Biochemist: The target is a pyrin domain-containing protein from Pomacentridae, possibly just one domain of it.

Target sequence: MTTPKEILLRTLEELGKEEFDKFKWYLNQEGVLEDFKSIPKSRLEDANRVNTVDQMVQINGTTNAIKVTEKVLMKMNKIELVRKISRTIKECTGK

Starting minibinder: SELAANAARISIAERILRILYERKFNQGGKNSSAIAAAIDIAYRYYDKLIEEREELERRERRRQQQ

The predicted pose of the binder on its target:
Amino acid sequence: MTTPKEILLRTLEELGKEEFDKFKWYLNQEGVLEDFKSIPKSRLEDANRVNTVDQMVQINGTTNAIKVTEKVLMKMNKIELVRKISRTIKECTGK
Amino acid sequence: SELAANAARISIAERILRILYERKFNQGGKNSSAIAAAIDIAYRYYDKLIEEREELERRERRRQQQ
Repeated sequence: MTTPKEILLRTLEELGKEEFDKFKWYLNQEGVLEDFKSIPKSRLEDANRVNTVDQMVQINGTTNAIKVTEKVLMKMNKIELVRKISRTIKECTGK
Repeated sequence: SELAANAARISIAERILRILYERKFNQGGKNSSAIAAAIDIAYRYYDKLIEEREELERRERRRQQQ
């Protein structure tokens, strides 16, 4: 199974606790995400990885949730994880 | 040292990737195939640097254990 939400969930599962907390911190940062909507702190405060994926998709839509994830991970210098997302998305879309 | 030079090159490759991804995020679809190709090239170079790093680390461990 390779739905967009599952791809995002697998991605967040690669992060340790501190990295995941930092990822959520970036999701709340206005201006850092530029053209993407920030996610209010109240929606992220006690969110686990599944909840966070749901919030990203609800707030920004599926396509933009992927882009937001790539952008935040690049800011965190997670170069290989971003590469993995890009490859998986390509495989699932048939490109 | 060889490890320090390699680390500097890795840092530069990471910076190049960040710049390319920023352009990808800002392009809105225009020139996306060219940026994708540049990203692929940068990752291939990054891979070579990581492989070199691992080899240099193996050589240094062997020298220290002799």

All structures and effects on binding here come from computation, not experiment.

What does E14Y+D47Y do to the binder?

Structural biologist: Glu14, on helix 1, only grazes target Asn77 and Ile79. Asp47, on helix 2, forms a salt bridge with target Arg83, close to the like-charged Glu80. Predicted binding is greatly reduced, and the mutant cannot be placed reliably. Losing the salt bridge may matter, though either tyrosine could be responsible. The starting design remains our template.

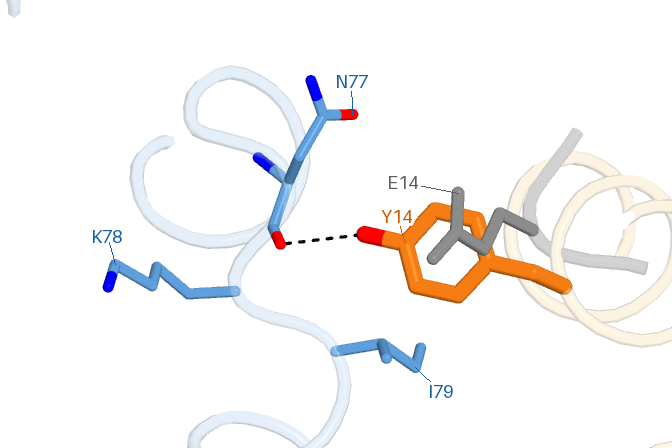
E14Y near target Asn77, Lys78 and Ile79, with the old side chain gray, the new one orange and target residues blue. Each close-up shows one of several predicted models, with close polar atoms joined by dashes; the description keeps to bonds found in a majority of the models.

Biochemist: What about R18M+Y21N, both on helix 1?

Structural biologist: Arg18 rests against target Met74 and hydrogen-bonds to Asn77. Tyr21 covers target Met74 and Val82 and hydrogen-bonds to Ser86. The pair underperforms badly in silico, with no dependable binding mode. Methionine lacks arginine's hydrogen-bond donors, and asparagine probably offers too little to that hydrophobic patch.

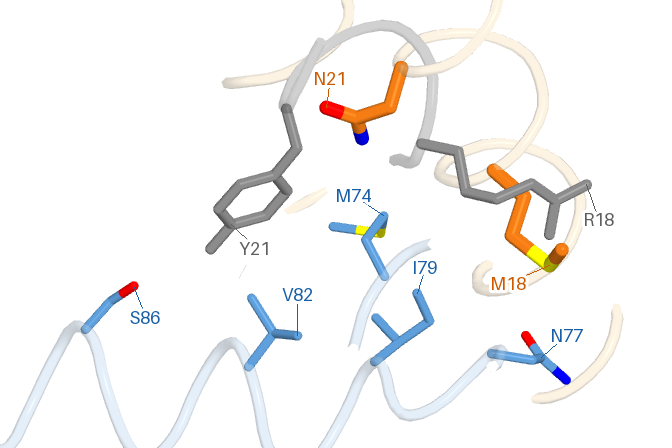
R18M+Y21N with target Met74, Asn77, Ile79, Val82 and Ser86.

Biochemist: And F25Q+D47W?

Structural biologist: Phe25, on helix 1, lies against target Glu70 and Lys71, while Asp47 pairs with Arg83. This is a large predicted loss, and the docking is uncertain. An aromatic face and a salt-bridging charge disappear together, so I cannot separate their effects.

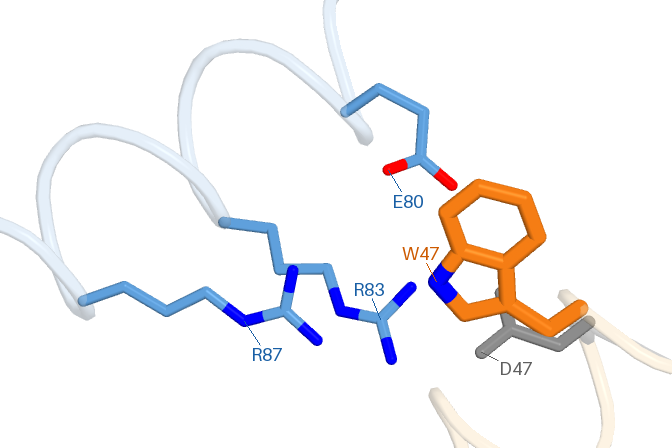
D47W laid onto the earlier design's pose, beside target Glu80, Arg83 and Arg87.

Biochemist: How does E22D+Y43N fare?

Structural biologist: Glu22, on helix 1, brushes target Lys71 and Lys75. Tyr43, on helix 2, contacts target Ile79 and Arg83 and hydrogen-bonds to the Ile79 backbone. The mutant ranks lower and has no trustworthy placement. Both side chains get shorter, and I suspect asparagine cannot span the gap that tyrosine fills.

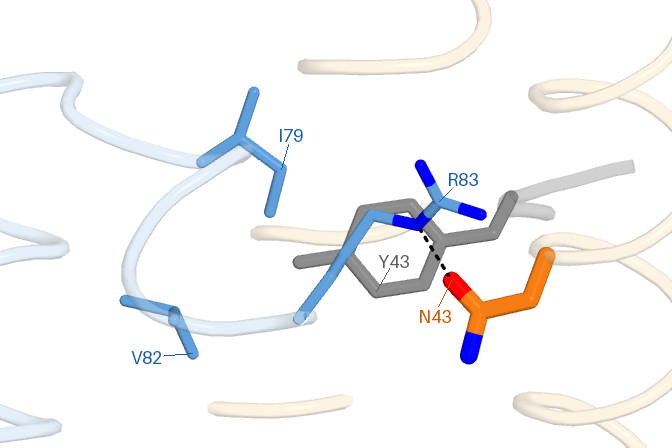
Y43N with target Ile79, Val82 and Arg83.

Biochemist: What happens with Y21F+S32A?

Structural biologist: Tyr21 loses the hydroxyl that reaches target Ser86, and Ser32, on helix 2, has no regular partner on the target. Predicted binding is reduced, with the complex poorly defined. Perhaps a ring here needs that hydrogen bond to offset its bulk, but S32A could also contribute.

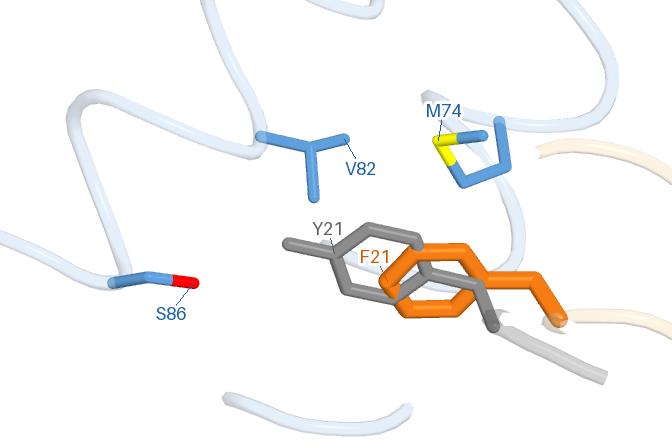
Y21F with target Met74, Val82 and Ser86.

Biochemist: Suppose helix 2 takes Y43W+D47W.

Structural biologist: That replaces the tyrosine against target Ile79 and Arg83, and the aspartate paired with Arg83. It is predicted to be strongly deleterious, and no convincing arrangement emerges. Tryptophans one turn apart may crowd each other, and neither complements the arginine's charge.

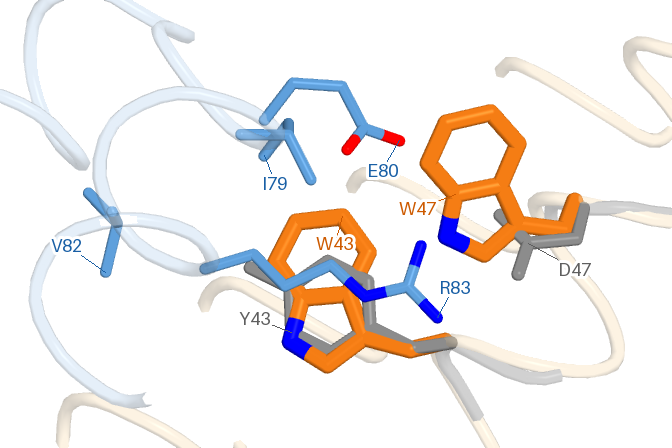
Y43W+D47W laid onto the earlier design's pose, with target Ile79, Glu80, Val82 and Arg83.

Biochemist: And E14R+D47N?

Structural biologist: Glu14 sits at the fringe, by target Asn77 and Ile79, and Asp47 supplies the charge facing Arg83. The mutant ranks far lower, again without a reliable placement. Asparagine keeps aspartate's size, which hints that the charge matters, although reversing the charge at 14 clouds that inference.

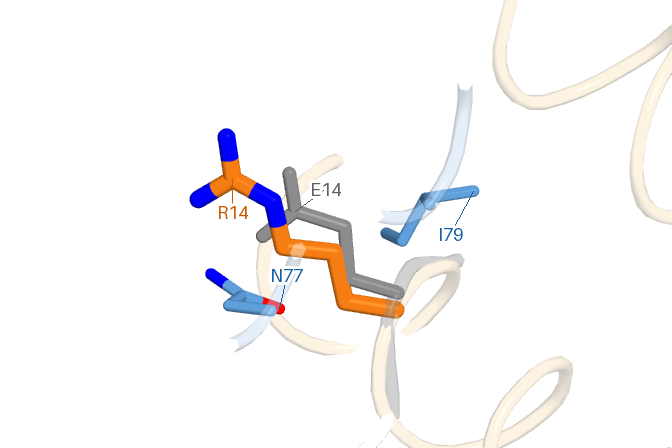
E14R beside target Asn77 and Ile79.

Biochemist: What does L17M+Y21W give?

Structural biologist: Leu17, on helix 1, lightly contacts target Met74 and Ile79, one turn from Tyr21 on Met74 and Val82. The result is a steep predicted loss, with the binder's position unresolved. Tryptophan may be too bulky for this patch, though the methionine's share is unknown.

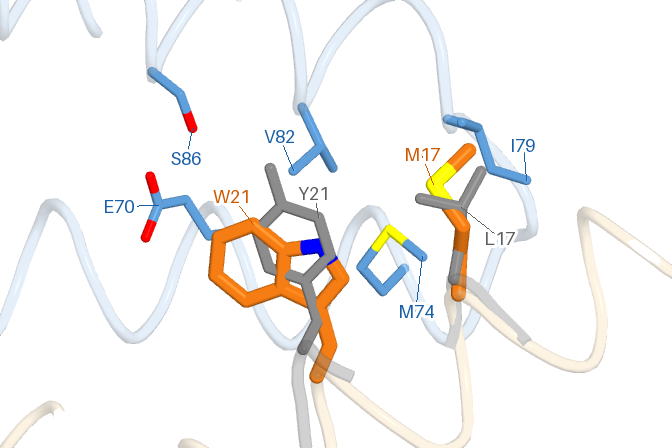
L17M+Y21W with target Glu70, Met74, Ile79, Val82 and Ser86.

Biochemist: How about Y21L+I41T?

Structural biologist: Tyr21 spans target Met74, Val82 and Ser86, whereas Ile41, on helix 2, makes no lasting target contact. This mutant outperforms the template by a wide margin in silico and replaces it.

The binder shifts. Leu21 sits against target Met74, binder Glu22 and Phe25 join it there, and Leu17 settles onto target Ile79. The hydrogen bonds from position 21 to Ser86 and from Arg18 to Asn77 vanish, as does Tyr43's hold on Ile79. A compact hydrophobic side chain plausibly lets helix 1 seat more snugly, although I41T comes along with it.

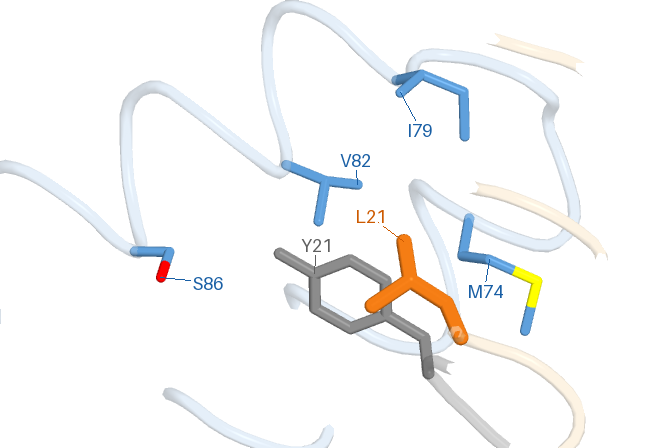
Y21L with target Met74, Ile79, Val82 and Ser86.

Biochemist: With both carried forward, what does K48P+I50L do?

Structural biologist: Both are on helix 2, where Lys48 does not engage the target and Ile50 just reaches target Glu80. Predicted binding is improved, so this becomes the template. Leu50 now leans on Glu80, perhaps because its branching better suits that side chain's carbon stem. Pro48 stays off the interface. Proline usually strains a helix, and the contacts do not reveal whether it helps here.

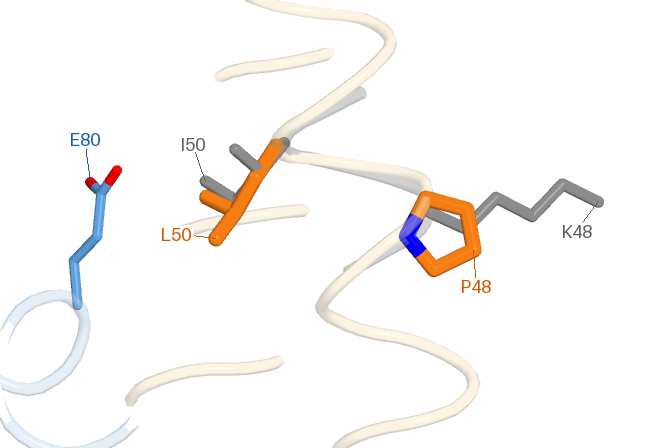
K48P+I50L with target Glu80.

Biochemist: Then S11A+G28A?

Structural biologist: Ser11, on helix 1, has no stable target contact, and Gly28, in the connecting loop, skims target Asp35. The pair is predicted to be neutral, and the template stays. Neither alanine engages the target, which suggests these peripheral sites tolerate small changes.

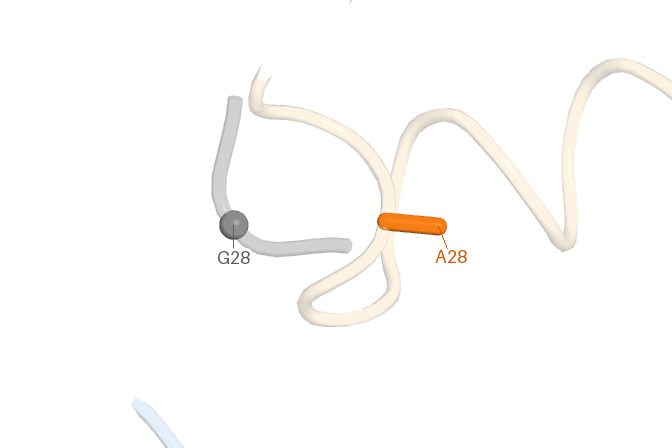
G28A, with the old binder laid onto the new pose and no target residue close enough to draw.

Biochemist: What if tyrosine returns, in L21Y+R63Q?

Structural biologist: In this template Leu21 contacts both Met74 and Val82 of the target, while Arg63, late in helix 2, is clear of it. The mutant ranks lower. Tyr21 touches the same residues, binder Lys24 gains a salt bridge to target Glu70, and binder Tyr46 meets target Ile79. But Glu22 leaves Met74, so the ring may prevent helix 1 from fitting closely.

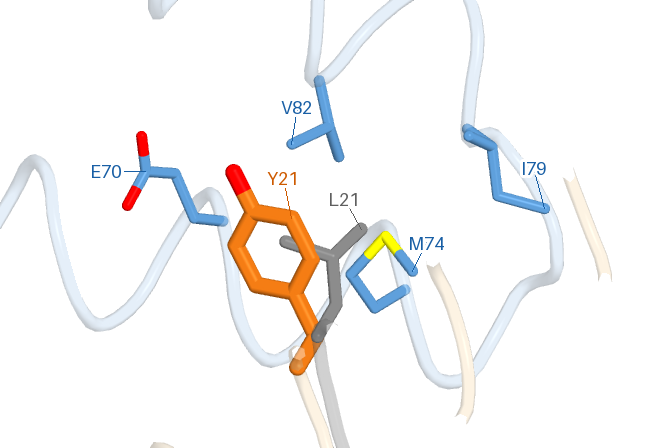
L21Y with target Glu70, Met74, Ile79 and Val82.

Biochemist: And L21Y+D40E?

Structural biologist: Leu21 again gives up its place on target Met74 and Val82, and Asp40, on helix 2, has no consistent partner. Predicted binding is sharply reduced. Tyr21 keeps those neighbors, the same Lys24 and Tyr46 contacts appear, and Glu22 again loses Met74. Glu40 even forms a salt bridge with target Lys90. The contacts do not explain why this loss is larger.

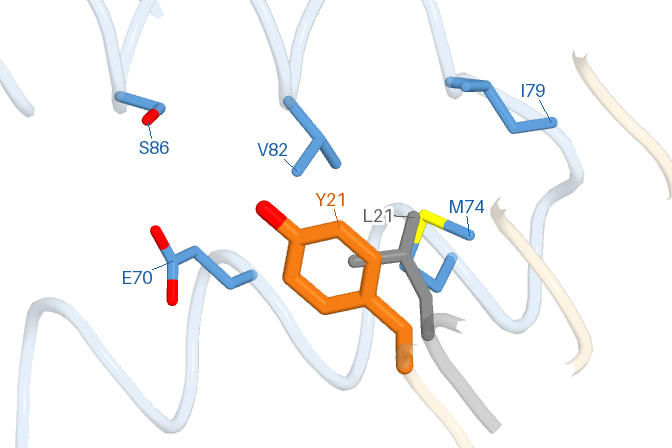
L21Y with target Glu70, Met74, Ile79, Val82 and Ser86.

Biochemist: What about A34L+D40E?

Structural biologist: Neither Ala34 nor Asp40, both on helix 2, holds on to the target. Predicted binding is essentially unchanged, so the template is kept. Leu34 finds no partner, Glu40 only brushes target Lys90, and binder Tyr46 picks up target Ile79. D40E thus looks tolerable, pointing toward the tyrosine as the previous mutant's main problem.

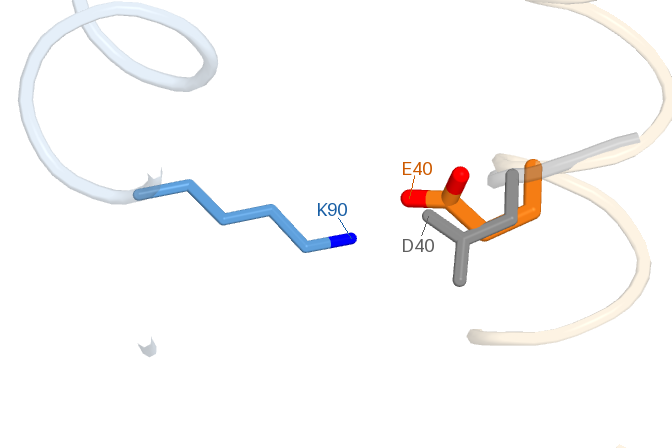
D40E beside target Lys90.

Biochemist: How does N6V+L21Y compare?

Structural biologist: Asn6 lies early in helix 1, off the interface, and Leu21 lies on target Met74 and Val82. This underperforms in silico. Val6 makes no persistent contact, while Tyr21 keeps leucine's partners and brings the familiar exchange: Lys24 and Tyr46 gain contacts, and Glu22 loses Met74. The same direction with different companion mutations argues that leucine is the better fit.

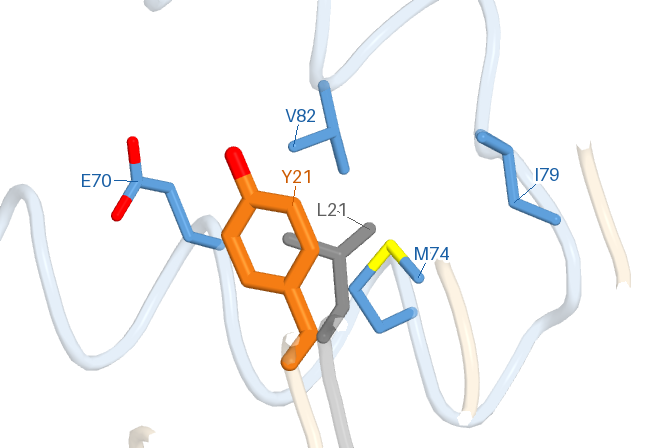
L21Y amid target Glu70, Met74, Ile79 and Val82.

Biochemist: And E22R+F25N?

Structural biologist: Glu22 rests on target Met74, and Phe25 covers Glu70, Lys71 and Met74. The change is predicted to be highly deleterious. Arg22 disengages, Asn25 retains only Met74, and binder Arg18 slips off that methionine, though Tyr46 gains target Ile79. Asparagine probably cannot replace the ring's broad surface, and nearby target lysines may repel the new arginine.

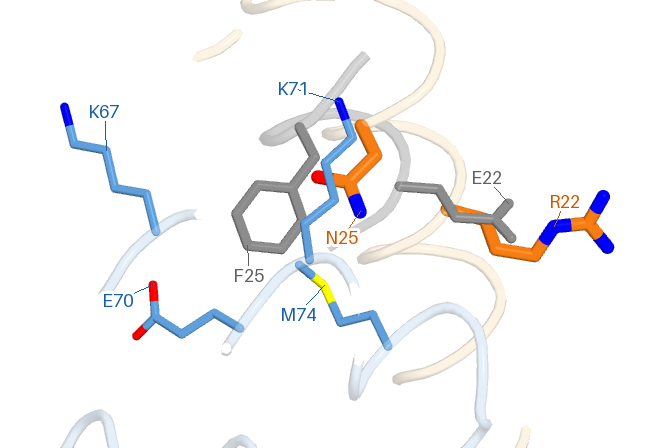
E22R+F25N with target Lys67, Glu70, Lys71 and Met74.

Biochemist: What comes of Y43W+L50Y?

Structural biologist: Tyr43 lies along target Arg83, and Leu50 against target Glu80. The mutant ranks far lower. Trp43 keeps Arg83, and Tyr50 both contacts and hydrogen-bonds to Glu80. However, binder Tyr46 loses its packing and backbone hydrogen bond with Glu80, and Arg18 loses target Met74. The larger rings seem to disturb their neighbors, outweighing the new bond.

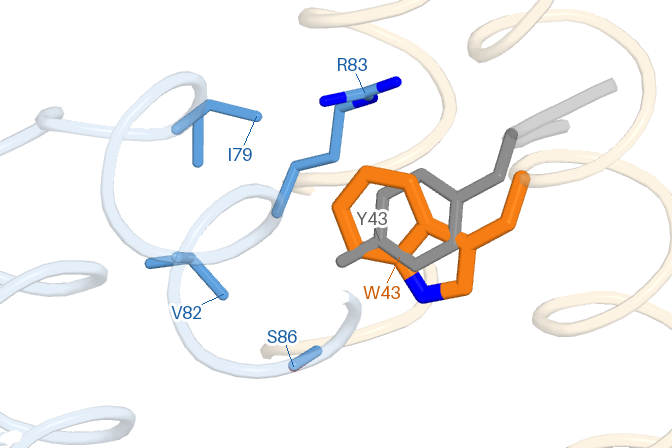
Y43W with target Ile79, Val82, Arg83 and Ser86.

Biochemist: And L17Y+F25E?

Structural biologist: Leu17 nestles against target Ile79, and Phe25 against Glu70, Lys71 and Met74. It is a heavy predicted loss, with no credible docking to inspect. Glutamate would put a negative charge near target Glu70, and tyrosine may crowd Ile79, but neither is tested alone.

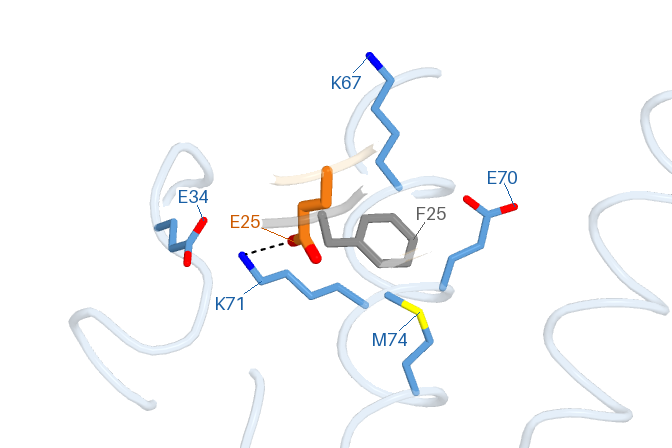
F25E with target Glu34, Lys67, Glu70, Lys71 and Met74.

Biochemist: Which design is best overall?

Structural biologist: The one carrying Y21L+I41T+K48P+I50L. It ranks far higher than the start, and its predicted interface is confidently placed.

Final sequence: SELAANAARISIAERILRILLERKFNQGGKNSSAIAAAIDTAYRYYDPLLEEREELERRERRRQQQ

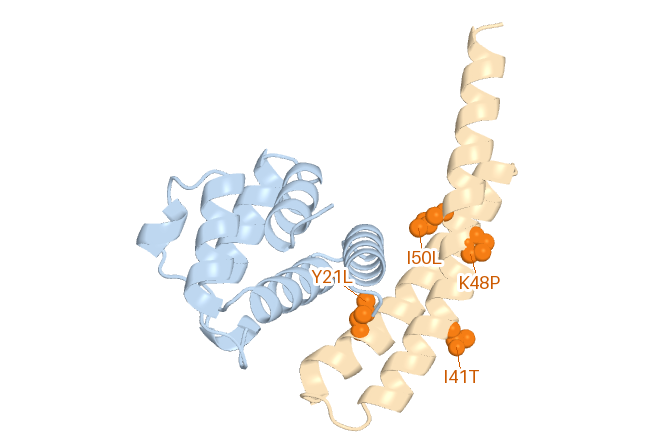
The final complex, with the target pale blue, the binder pale orange and side chains that differ from the start as orange spheres.

Biochemist: So what does this target want from a binder?

Structural biologist: The predictions favor close hydrophobic packing by helix 1 around target Met74, Ile79 and Val82. Leucine at 21 has the best support, with Leu17 on Ile79 and the Phe25 ring across Glu70, Lys71 and Met74. Binder Arg18 and Glu22 also lean on Met74, with Arg18 hydrogen-bonding to its backbone.

On helix 2, they favor complementing the target's charged ridge: Asp47 pairs with Arg83 and Arg87, and binder Arg53 with Glu80. Tyr43 lies against Arg83, Tyr46 hydrogen-bonds to the Glu80 backbone, and Leu50 rests on Glu80.

Since mutations come in pairs, each warning is an inference. The predictions disfavor aromatic rings or asparagine at 21, polar replacements at 25, losing the negative charge at 47, and replacing Tyr43 with asparagine or tryptophan. An extra salt bridge or hydrogen bond does not appear to compensate for disturbing the fit around Met74 and Glu80.